# Substitutions in a minibinder against a Serratia ImpA family protein

The target was the type VI secretion system ImpA family N-terminal domain-containing protein from Serratia sp. 506_PEND.

Target sequence: MTFRHPWSPRLLAVLPDDLTESAVSADDPLWEKTETELVKLGSLAHSEVSLDAVALDCLTLLETRTKDMRVLVQLVRCLQHPATAESWSAALVLMDDWLSAWWTLAWPSSPAQKQRLMV

Starting binder sequence: MSSNFSNKEVLERLKAFLEALKKGDVKAIYKAFRDYFLSELEEILKSETNEEIKEALKEIIEVLKSS

Predicted complex (target, then binder):
């Protein structure tokens, strides 16, 4: 099987069941780092935001710490930010690979809650 | 993180997604994210210059609107 994106193997990495089914810890330092960086988008420091760095941090979170769908949504938004067919198609294949593997187990458990994450 | 994918690679990805939508063989998540996809795709279409990619985007948008 040839992966459609070089990050797909990292997204498909297996975690222990308790990490797979739980939200990312609110105190997780990597998750806090992503939130801190994204707050800059609404501030005078917005030109200093590296969305590539945030995307890499989200990838690390999804590979090693959690299958919290909020982290996937942030990854997709960061990748799609250029608003091009290239960036959208890349984000789509990563999302498709992740959801195929983790939709049922990923936090939050409710399909309705999962759906509300993409407004 | 801008991957430098060629227009051919982009087109192949768009066509694969379009085929999955047409077959009705898509995850329920794609139906739930329909409005998100439509918003993003319509913005992308405004700036896309490759005619084959534009046509693929239009077909995806039409299928999403009809589903």
């Amino acid at each position: 099987m040839t992966f459609r994106h070089p990050w797909s193997p990292r997204l498909l990495a297996v975690l222990p069941d308790d990490l797979t089914e739980s939200a990312v810890s609110a105190d997780d330092p990597l998750w806090e780092k992503t939130e801190t960086e994204l707050v800059k988008l609404g501030s005078l420091a917005h030109s200093e935001v590296s969305l590539d760095a945030v995307a890499l941090d989200c990838l690390t979170l999804l590979e090693t710490r959690t299958k919290d769908m909020r982290v996937l949504v942030q990854l997709v938004r960061c990748l799609q930010h250029p608003a091009t067919a290239e960036s959208w198609s890349a984000a789509l294949v990563l999302m498709d690979d992740w959801l195929s593997a983790w939709w049922t187990l990923a936090w939050p458990s409710s399909p309705a809650q999962k759906q509300r994450l993409m407004v | 993180m801008s991957s430098n994918f060629s227009n051919k690679e982009v087109l192949e990805r768009l066509k694969a997604f379009l085929e999955a939508l047409k077959k009705g063989d898509v995850k329920a998540i794609y139906k739930a994210f329909r409005d998100y996809f439509l918003s993003e795709l319509e913005e992308i279409l405004k700036s896309e210059t490759n005619e084959e990619i534009k046509e693929a985007l239009k077909e995806i948008i039409e299928v999403l609107k009809s589903s």

All structures and outcomes here were computed, and none has been checked by experiment.

## The binder's helices and the target's N-terminal loop

Trial 1 put leucine in place of Arg13, in the binder's first helix. The arginine had hydrogen-bonded to the backbone of target Arg4 and lain against Ser89 and Val93. The substitution was predicted to be advantageous, and this design became the template, the best so far and the basis for further trials. Leucine lost the hydrogen bond but kept the other contacts and added target Phe3 and His5, while binder Phe5 and Glu9 also reached Phe3. A compact, nonpolar side chain probably suited the space between these rings and Val93.

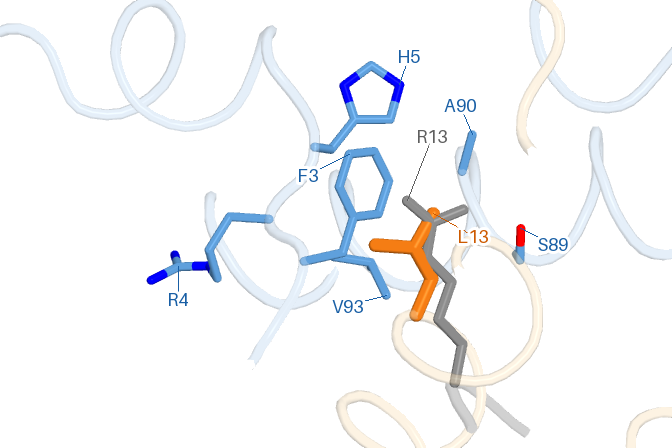
Leucine in place of Arg13 near target Phe3, His5, Ser89 and Val93, with the old side chain gray, the new one orange and target residues blue. Dashes in these pictures mark polar contacts in a single prediction; the text counts only contacts that most of the models share.

Trial 2 combined asparagine in place of Val10, threonine in place of Tyr36 and tryptophan in place of Leu57. Val10 had rested against target Ala85 and Glu86, Tyr36 had touched Trp88 and hydrogen-bonded to Gln80, and Leu57 had grazed Ala85. By the model, the variant was far less likely to bind, and it was dropped. Asn10 traded target Ala85 for a hydrogen bond to Ser89, Thr36 met Val119 instead of its former partners, and Trp57 reached Trp88 and Leu92. Binder Phe37 lost target Leu92 and Met95. Nonpolar packing may have been disturbed, though no single substitution could be blamed.

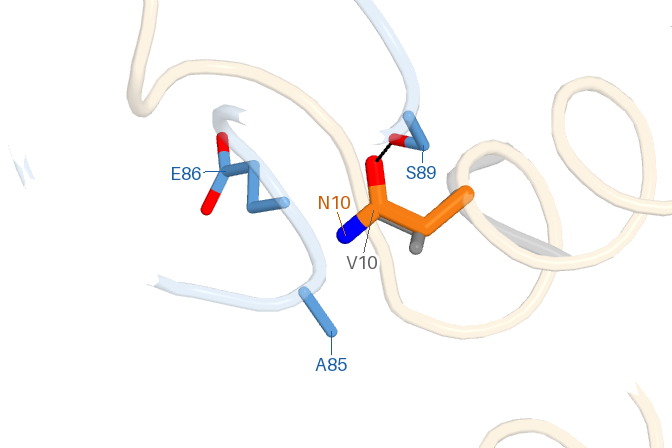
Asparagine in place of Val10, with target Ala85, Glu86 and Ser89.

Trial 3 introduced serine in place of Glu9, arginine in place of Tyr30 and leucine in place of Ile44. Glu9 had touched target Phe3, Tyr30 had met Met95 and hydrogen-bonded to Asp96, and Ile44 had nestled among Ala83, Thr84, Ala85 and Trp88. The set was predicted to be severely damaging and was discarded. The binder could not be placed reliably, perhaps because widely separated parts of the interface had been altered at once.

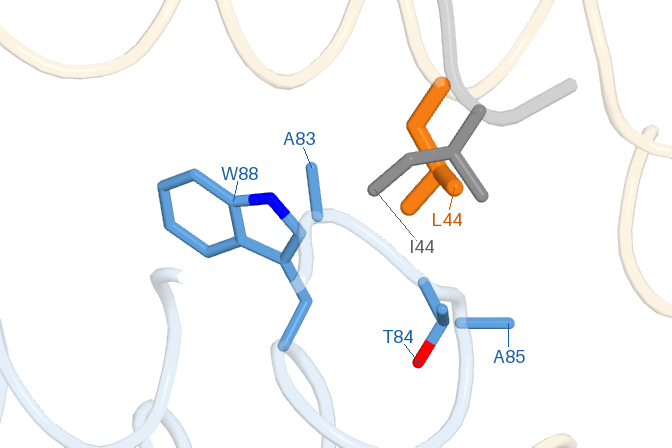
Leucine in place of Ile44, with target Ala83, Thr84, Ala85 and Trp88.

## The binder's loops

Trial 4 placed asparagine in place of Val26, a residue in the loop before the second helix that had only brushed target Asp96 and Ser100. This design was more likely to bind, by the model, and became the template. Asn26 hydrogen-bonded to both residues. Its amide probably gave this polar patch a partner that valine's hydrocarbon side chain could not supply.

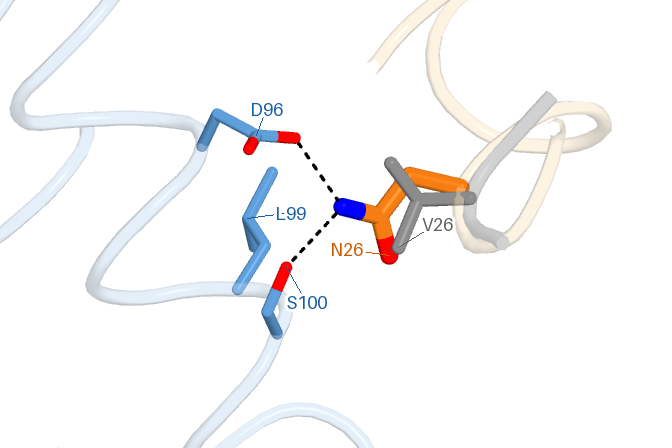
Asparagine in place of Val26, with target Asp96, Leu99 and Ser100.

Trial 5 brought serine in place of Met1, histidine in place of Asn4 and arginine in place of Asp25. Binder Met1 had touched target Asp52 and made a backbone hydrogen bond to it, Asn4 had skimmed Glu86, and Asp25 had lacked a consistent partner. Together the substitutions were predicted to be advantageous, and all were carried into the template. Ser1 loosened from target Asp52, His4 hydrogen-bonded to Glu86, and Arg25 formed salt bridges with Asp96 and Asp97. Binder Asn26 exchanged its bond to target Ser100 for one to the Asp96 backbone and a contact with Leu99. Removing a negative charge near an acidic patch plausibly helped, but the credit could not be divided.

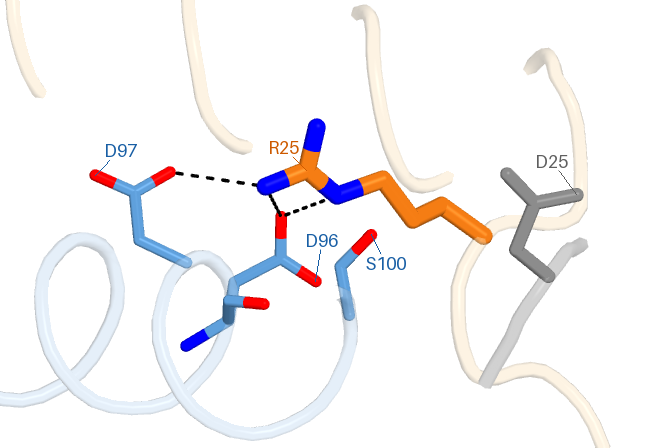
Arginine in place of Asp25, with target Asp96, Asp97 and Ser100.

## Side chains along the first and second helices

Trial 6 tested isoleucine in place of Val10, which sat against target Ala85 and Glu86. The substitution was predicted to be tolerated, with no clear gain, so valine stayed. Isoleucine touched the same residues, suggesting that the site had room for a slightly larger nonpolar group but offered it nothing more.

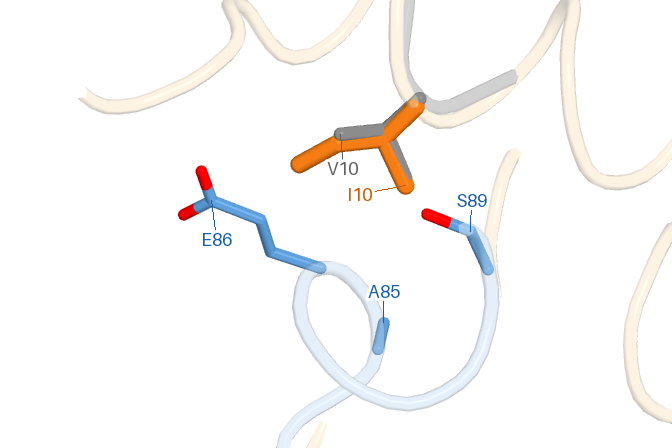
Isoleucine in place of Val10, with target Ala85, Glu86 and Ser89.

Trial 7 used isoleucine in place of Leu13, whose target neighbors were Phe3, His5, Ser89 and Val93. By the model, this variant was less likely to bind, and leucine was retained. Ile13 lost His5, the binder shifted, and its Phe5 and Glu9 came away from target Phe3, despite new contacts elsewhere. Isoleucine branches closer to the backbone than leucine, so shape apparently mattered here as well as hydrophobicity.

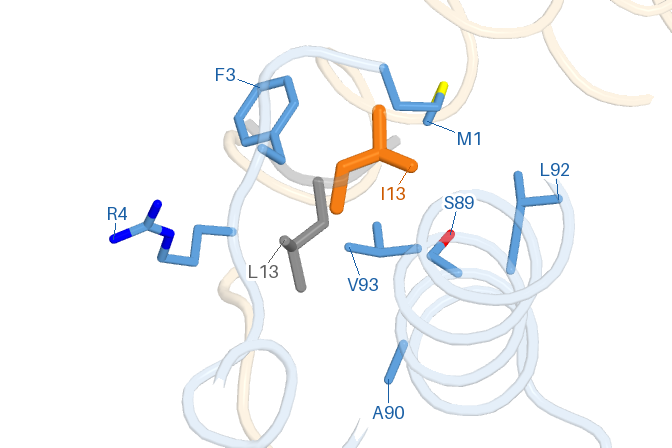
Isoleucine in place of Leu13, with target Phe3, Ser89, Leu92 and Val93 among the residues drawn.

Trial 8 joined alanine in place of Ser2, glutamate in place of Ala28 and threonine in place of Phe33. Ser2 had grazed target Asp52, Ala28 had made no lasting contact, and Phe33 had leaned on Met118. The combination was predicted to be tolerated, but did not displace the template. The binder sat in a different pose, with Ala2 free of the target, Glu28 hydrogen-bonded to Trp103 and Gln115, and Thr33 against Met95. New contacts may have offset lost ones, although the altered pose obscured each substitution's effect.

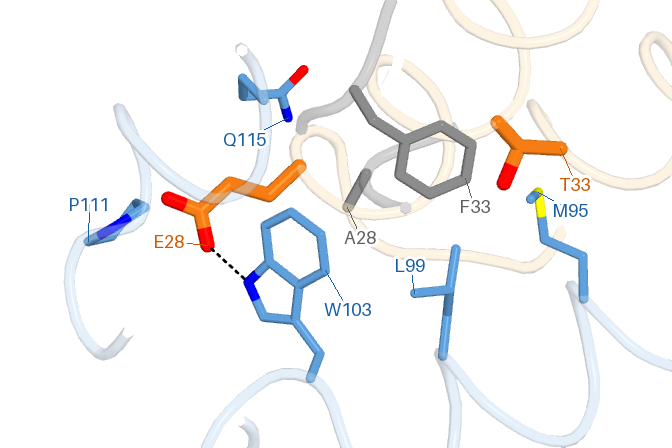
Threonine in place of Phe33 and glutamate in place of Ala28 near target Met95, Trp103 and Gln115, with the old binder laid onto the new pose.

## The loop facing target Asp96

Trial 9 put alanine in place of Asn26, which had hydrogen-bonded to the side chain and backbone of target Asp96 and touched Leu99. The prediction was that this would be damaging, and asparagine stayed. Ala26 made only a glancing contact with Asp96, and neighboring Arg25 lost its salt bridge to target Asp97. Since both valine and alanine fared worse than asparagine, hydrogen bonding was probably what this position needed.

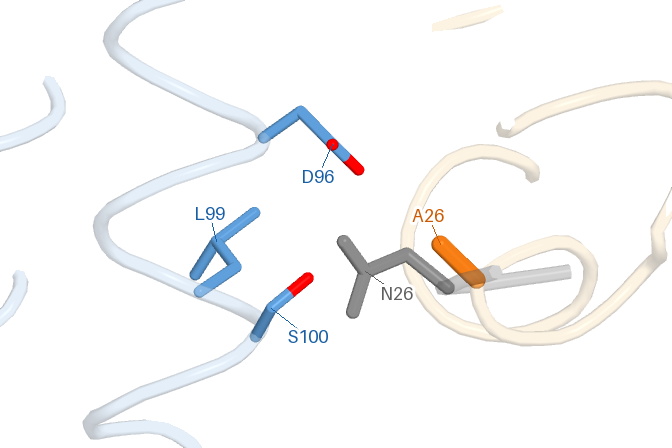
Alanine in place of Asn26, with target Asp96, Leu99 and Ser100.

Trial 10 examined glycine in place of Arg25, the residue that touched target Ser100 and formed salt bridges with Asp96 and Asp97. The variant was much less likely to bind, by the model, and was set aside. No dependable arrangement of the complex emerged. Lost salt bridges alone seemed an insufficient reason, since earlier templates had docked with aspartate here. Glycine's flexibility may have unsettled the loop that presented Asn26.

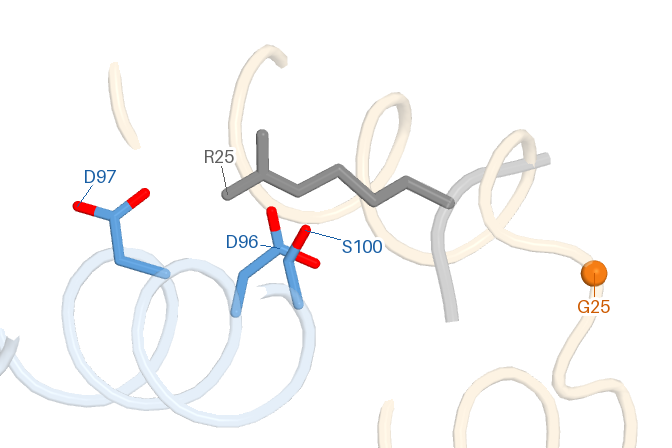
Glycine in place of Arg25 near target Asp96, Asp97 and Ser100, with the variant laid onto the earlier design's pose.

## Around target Trp88 and Met118

Trial 11 placed proline in place of Glu40, a second-helix residue lying against target Trp88. The substitution was predicted to be tolerated, and the template was unchanged. Pro40 still touched Trp88, so the contact seemed not to require a charge. Proline usually strains a helix, and the contacts did not explain why it cost so little here.

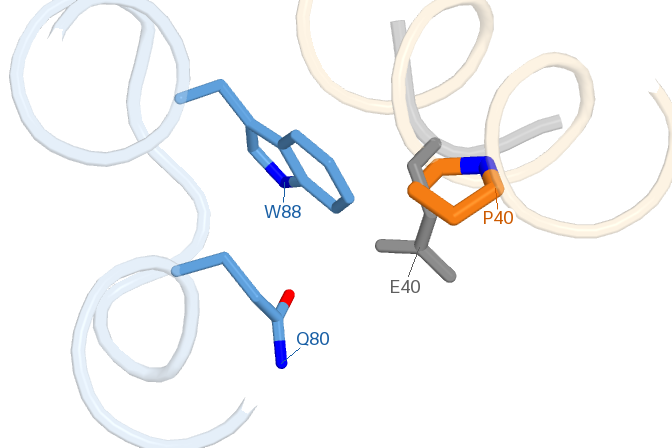
Proline in place of Glu40, with target Gln80 and Trp88.

Trial 12 combined isoleucine in place of Leu14, glycine in place of Ala20 and asparagine in place of Phe33. Leu14 had touched target Ser89, Ala20 had brushed Asp96, and Phe33 had rested on Met118. By the model, the variant was about as likely to bind as the template, and it was not adopted. Ile14 kept Ser89, Gly20 lost touch with the target, and Asn33 only skimmed Gln115, Met118 and Val119. Binder Phe17, Leu57 and Ile60 gained contact with target Trp88 as Tyr36 lost it, which may have balanced the losses.

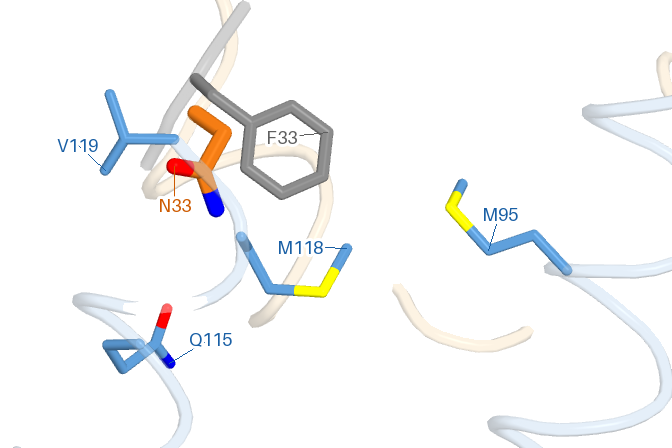
Asparagine in place of Phe33, with target Met95, Gln115, Met118 and Val119.

Trial 13 tried tyrosine in place of Phe33, this time changing only the binder residue beside target Met118. This too was predicted to be tolerated, and phenylalanine remained. Tyr33 touched Met118 and Val119 and hydrogen-bonded to the target backbone from Leu117 to Val119. Those bonds brought no clear benefit, perhaps because the end of the target chain was mobile or exposed to water.

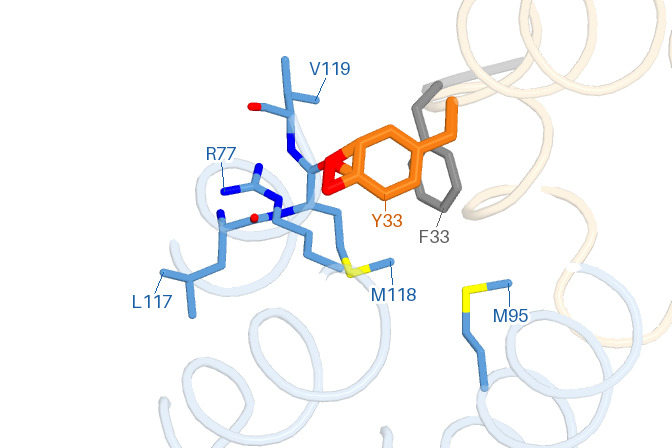
Tyrosine in place of Phe33, with target Leu117, Met118 and Val119 among the residues drawn.

Trial 14 reversed a charge, with arginine in place of Glu40 next to target Trp88. The design was no more or less likely to bind, by the model, and glutamate was kept. Arg40 also lay against Trp88, while binder Tyr36 lost that contact. With glutamate, proline and arginine performing alike, side-chain chemistry appeared to matter little here.

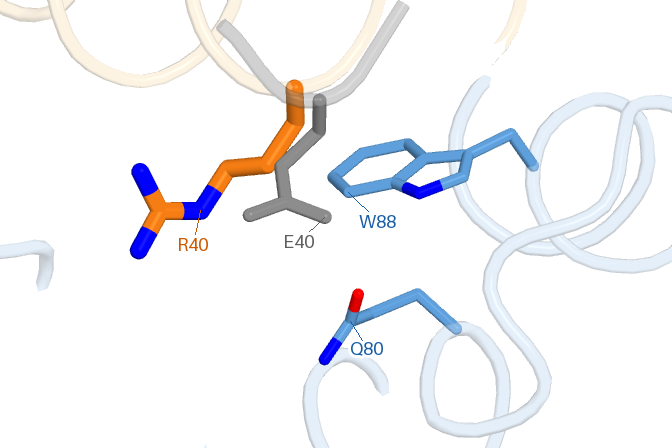
Arginine in place of Glu40, with target Gln80 and Trp88.

## Across the interface from target Phe3 to Trp103

Trial 15 put alanine in place of Glu9, which had lain along target Phe3. The substitution was predicted to be damaging and was not kept. Ala9 scarcely reached the ring, binder Phe5 lost it, and binder Glu12 lost its hydrogen bond to the Phe3 backbone. The longer glutamate side chain probably helped hold the target's N-terminal loop against the first helix.

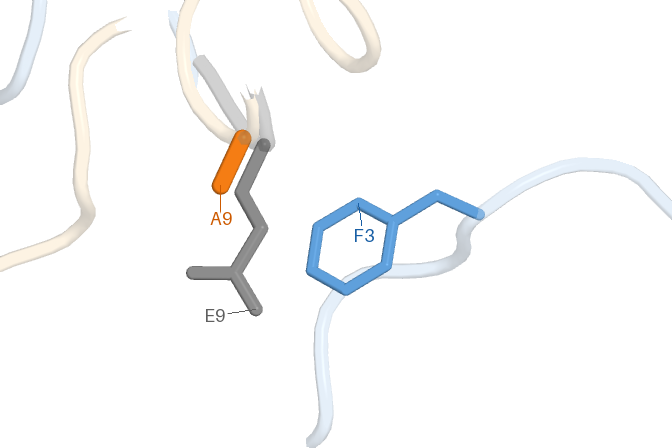
Alanine in place of Glu9, with target Phe3.

Trial 16 introduced isoleucine in place of Phe37, whose ring touched target Trp88, Leu92 and Met95. The prediction was that it would be tolerated, without improving on the template. Ile37 retained only Leu92. A smaller nonpolar residue apparently sufficed, though the contacts did not show why the losses mattered so little.

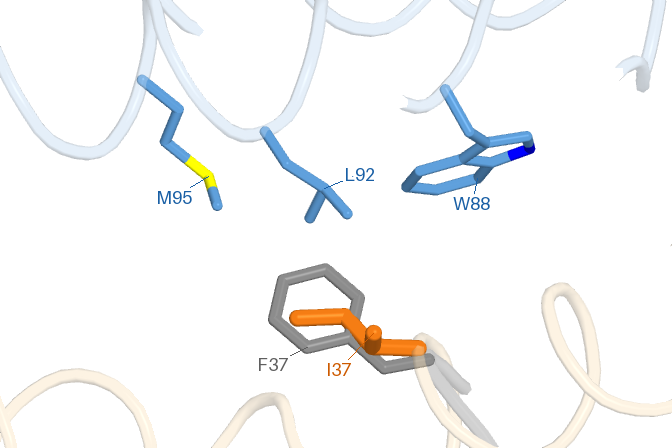
Isoleucine in place of Phe37, with target Trp88, Leu92 and Met95.

Trial 17 tested lysine in place of Arg25, the salt-bridge partner of target Asp96 and Asp97. By the model, binding was about as likely as before, and arginine stayed. Lys25 held no persistent contact, while binder Asn26 regained target Ser100 but lost Leu99 and the Asp96 backbone. The salt bridges thus looked dispensable. General positive charge, or simply a loop less flexible than with glycine, may have been enough.

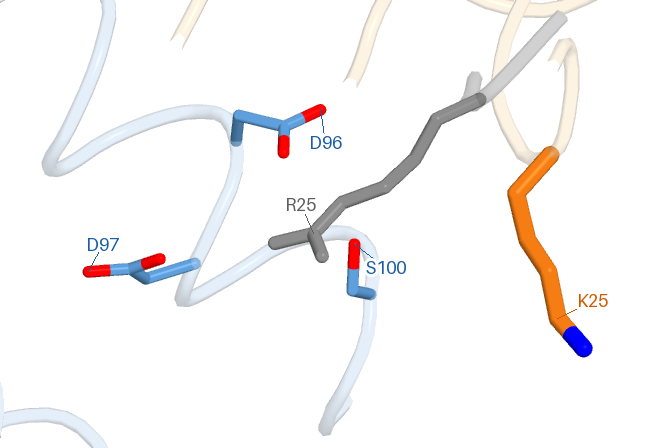
Lysine in place of Arg25, with target Asp96, Asp97 and Ser100.

Trial 18 grouped alanine in place of Ser2, alanine in place of Ile29 and arginine in place of Lys58. Ser2 had brushed target Asp52, Ile29 had fitted against Leu99 and Trp103, and Lys58 had lacked a regular partner. The set was predicted to be highly damaging and was discarded. The binder found no trustworthy position on the target. Shortening Ile29 was the likeliest cause, since it removed nonpolar bulk and Ala2 had appeared in a tolerated variant, but it was never tested alone.

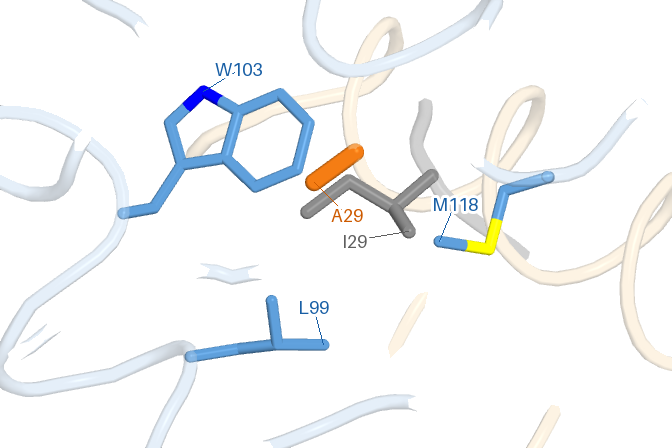
Alanine in place of Ile29, with target Leu99, Trp103 and Met118.

## The complex and the target's preferences

The best design was the template from trial 5, carrying Ser1, His4, Leu13, Arg25 and Asn26. By the model, it was far more likely to bind than the starting design, and its interface was predicted with confidence.

Final binder sequence: SSSHFSNKEVLELLKAFLEALKKGRNKAIYKAFRDYFLSELEEILKSETNEEIKEALKEIIEVLKSS

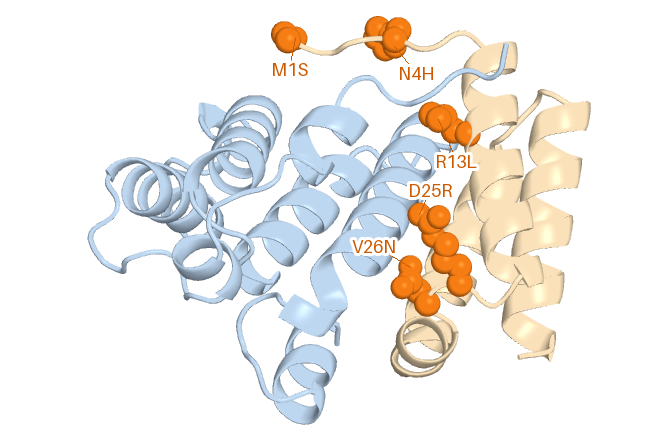
The whole final complex, with the target pale blue, the binder pale orange and side chains that differ from the start as orange spheres.

The predictions favored a binder that held both the target's N-terminal loop and its helical face. Near target Phe3 and His5, they preferred leucine at binder position 13 over arginine or isoleucine, and glutamate at 9 over alanine. Beside target Asp96, they favored hydrogen-bonding asparagine at 26 over valine or alanine, and arginine or lysine at 25, where glycine was best avoided.

Nonpolar side chains supplied much of the remaining modelled interface: valine or isoleucine at binder position 10 against target Ala85, and phenylalanine or isoleucine at 37 against Leu92. Binder Ile29, Tyr30, Tyr36 and Ile44 seemed worth preserving, although each was changed only within a damaging combination. Positions 33 and 40 accepted varied chemistry, and extra hydrogen bonds to the target's C-terminal end brought no clear predicted gain.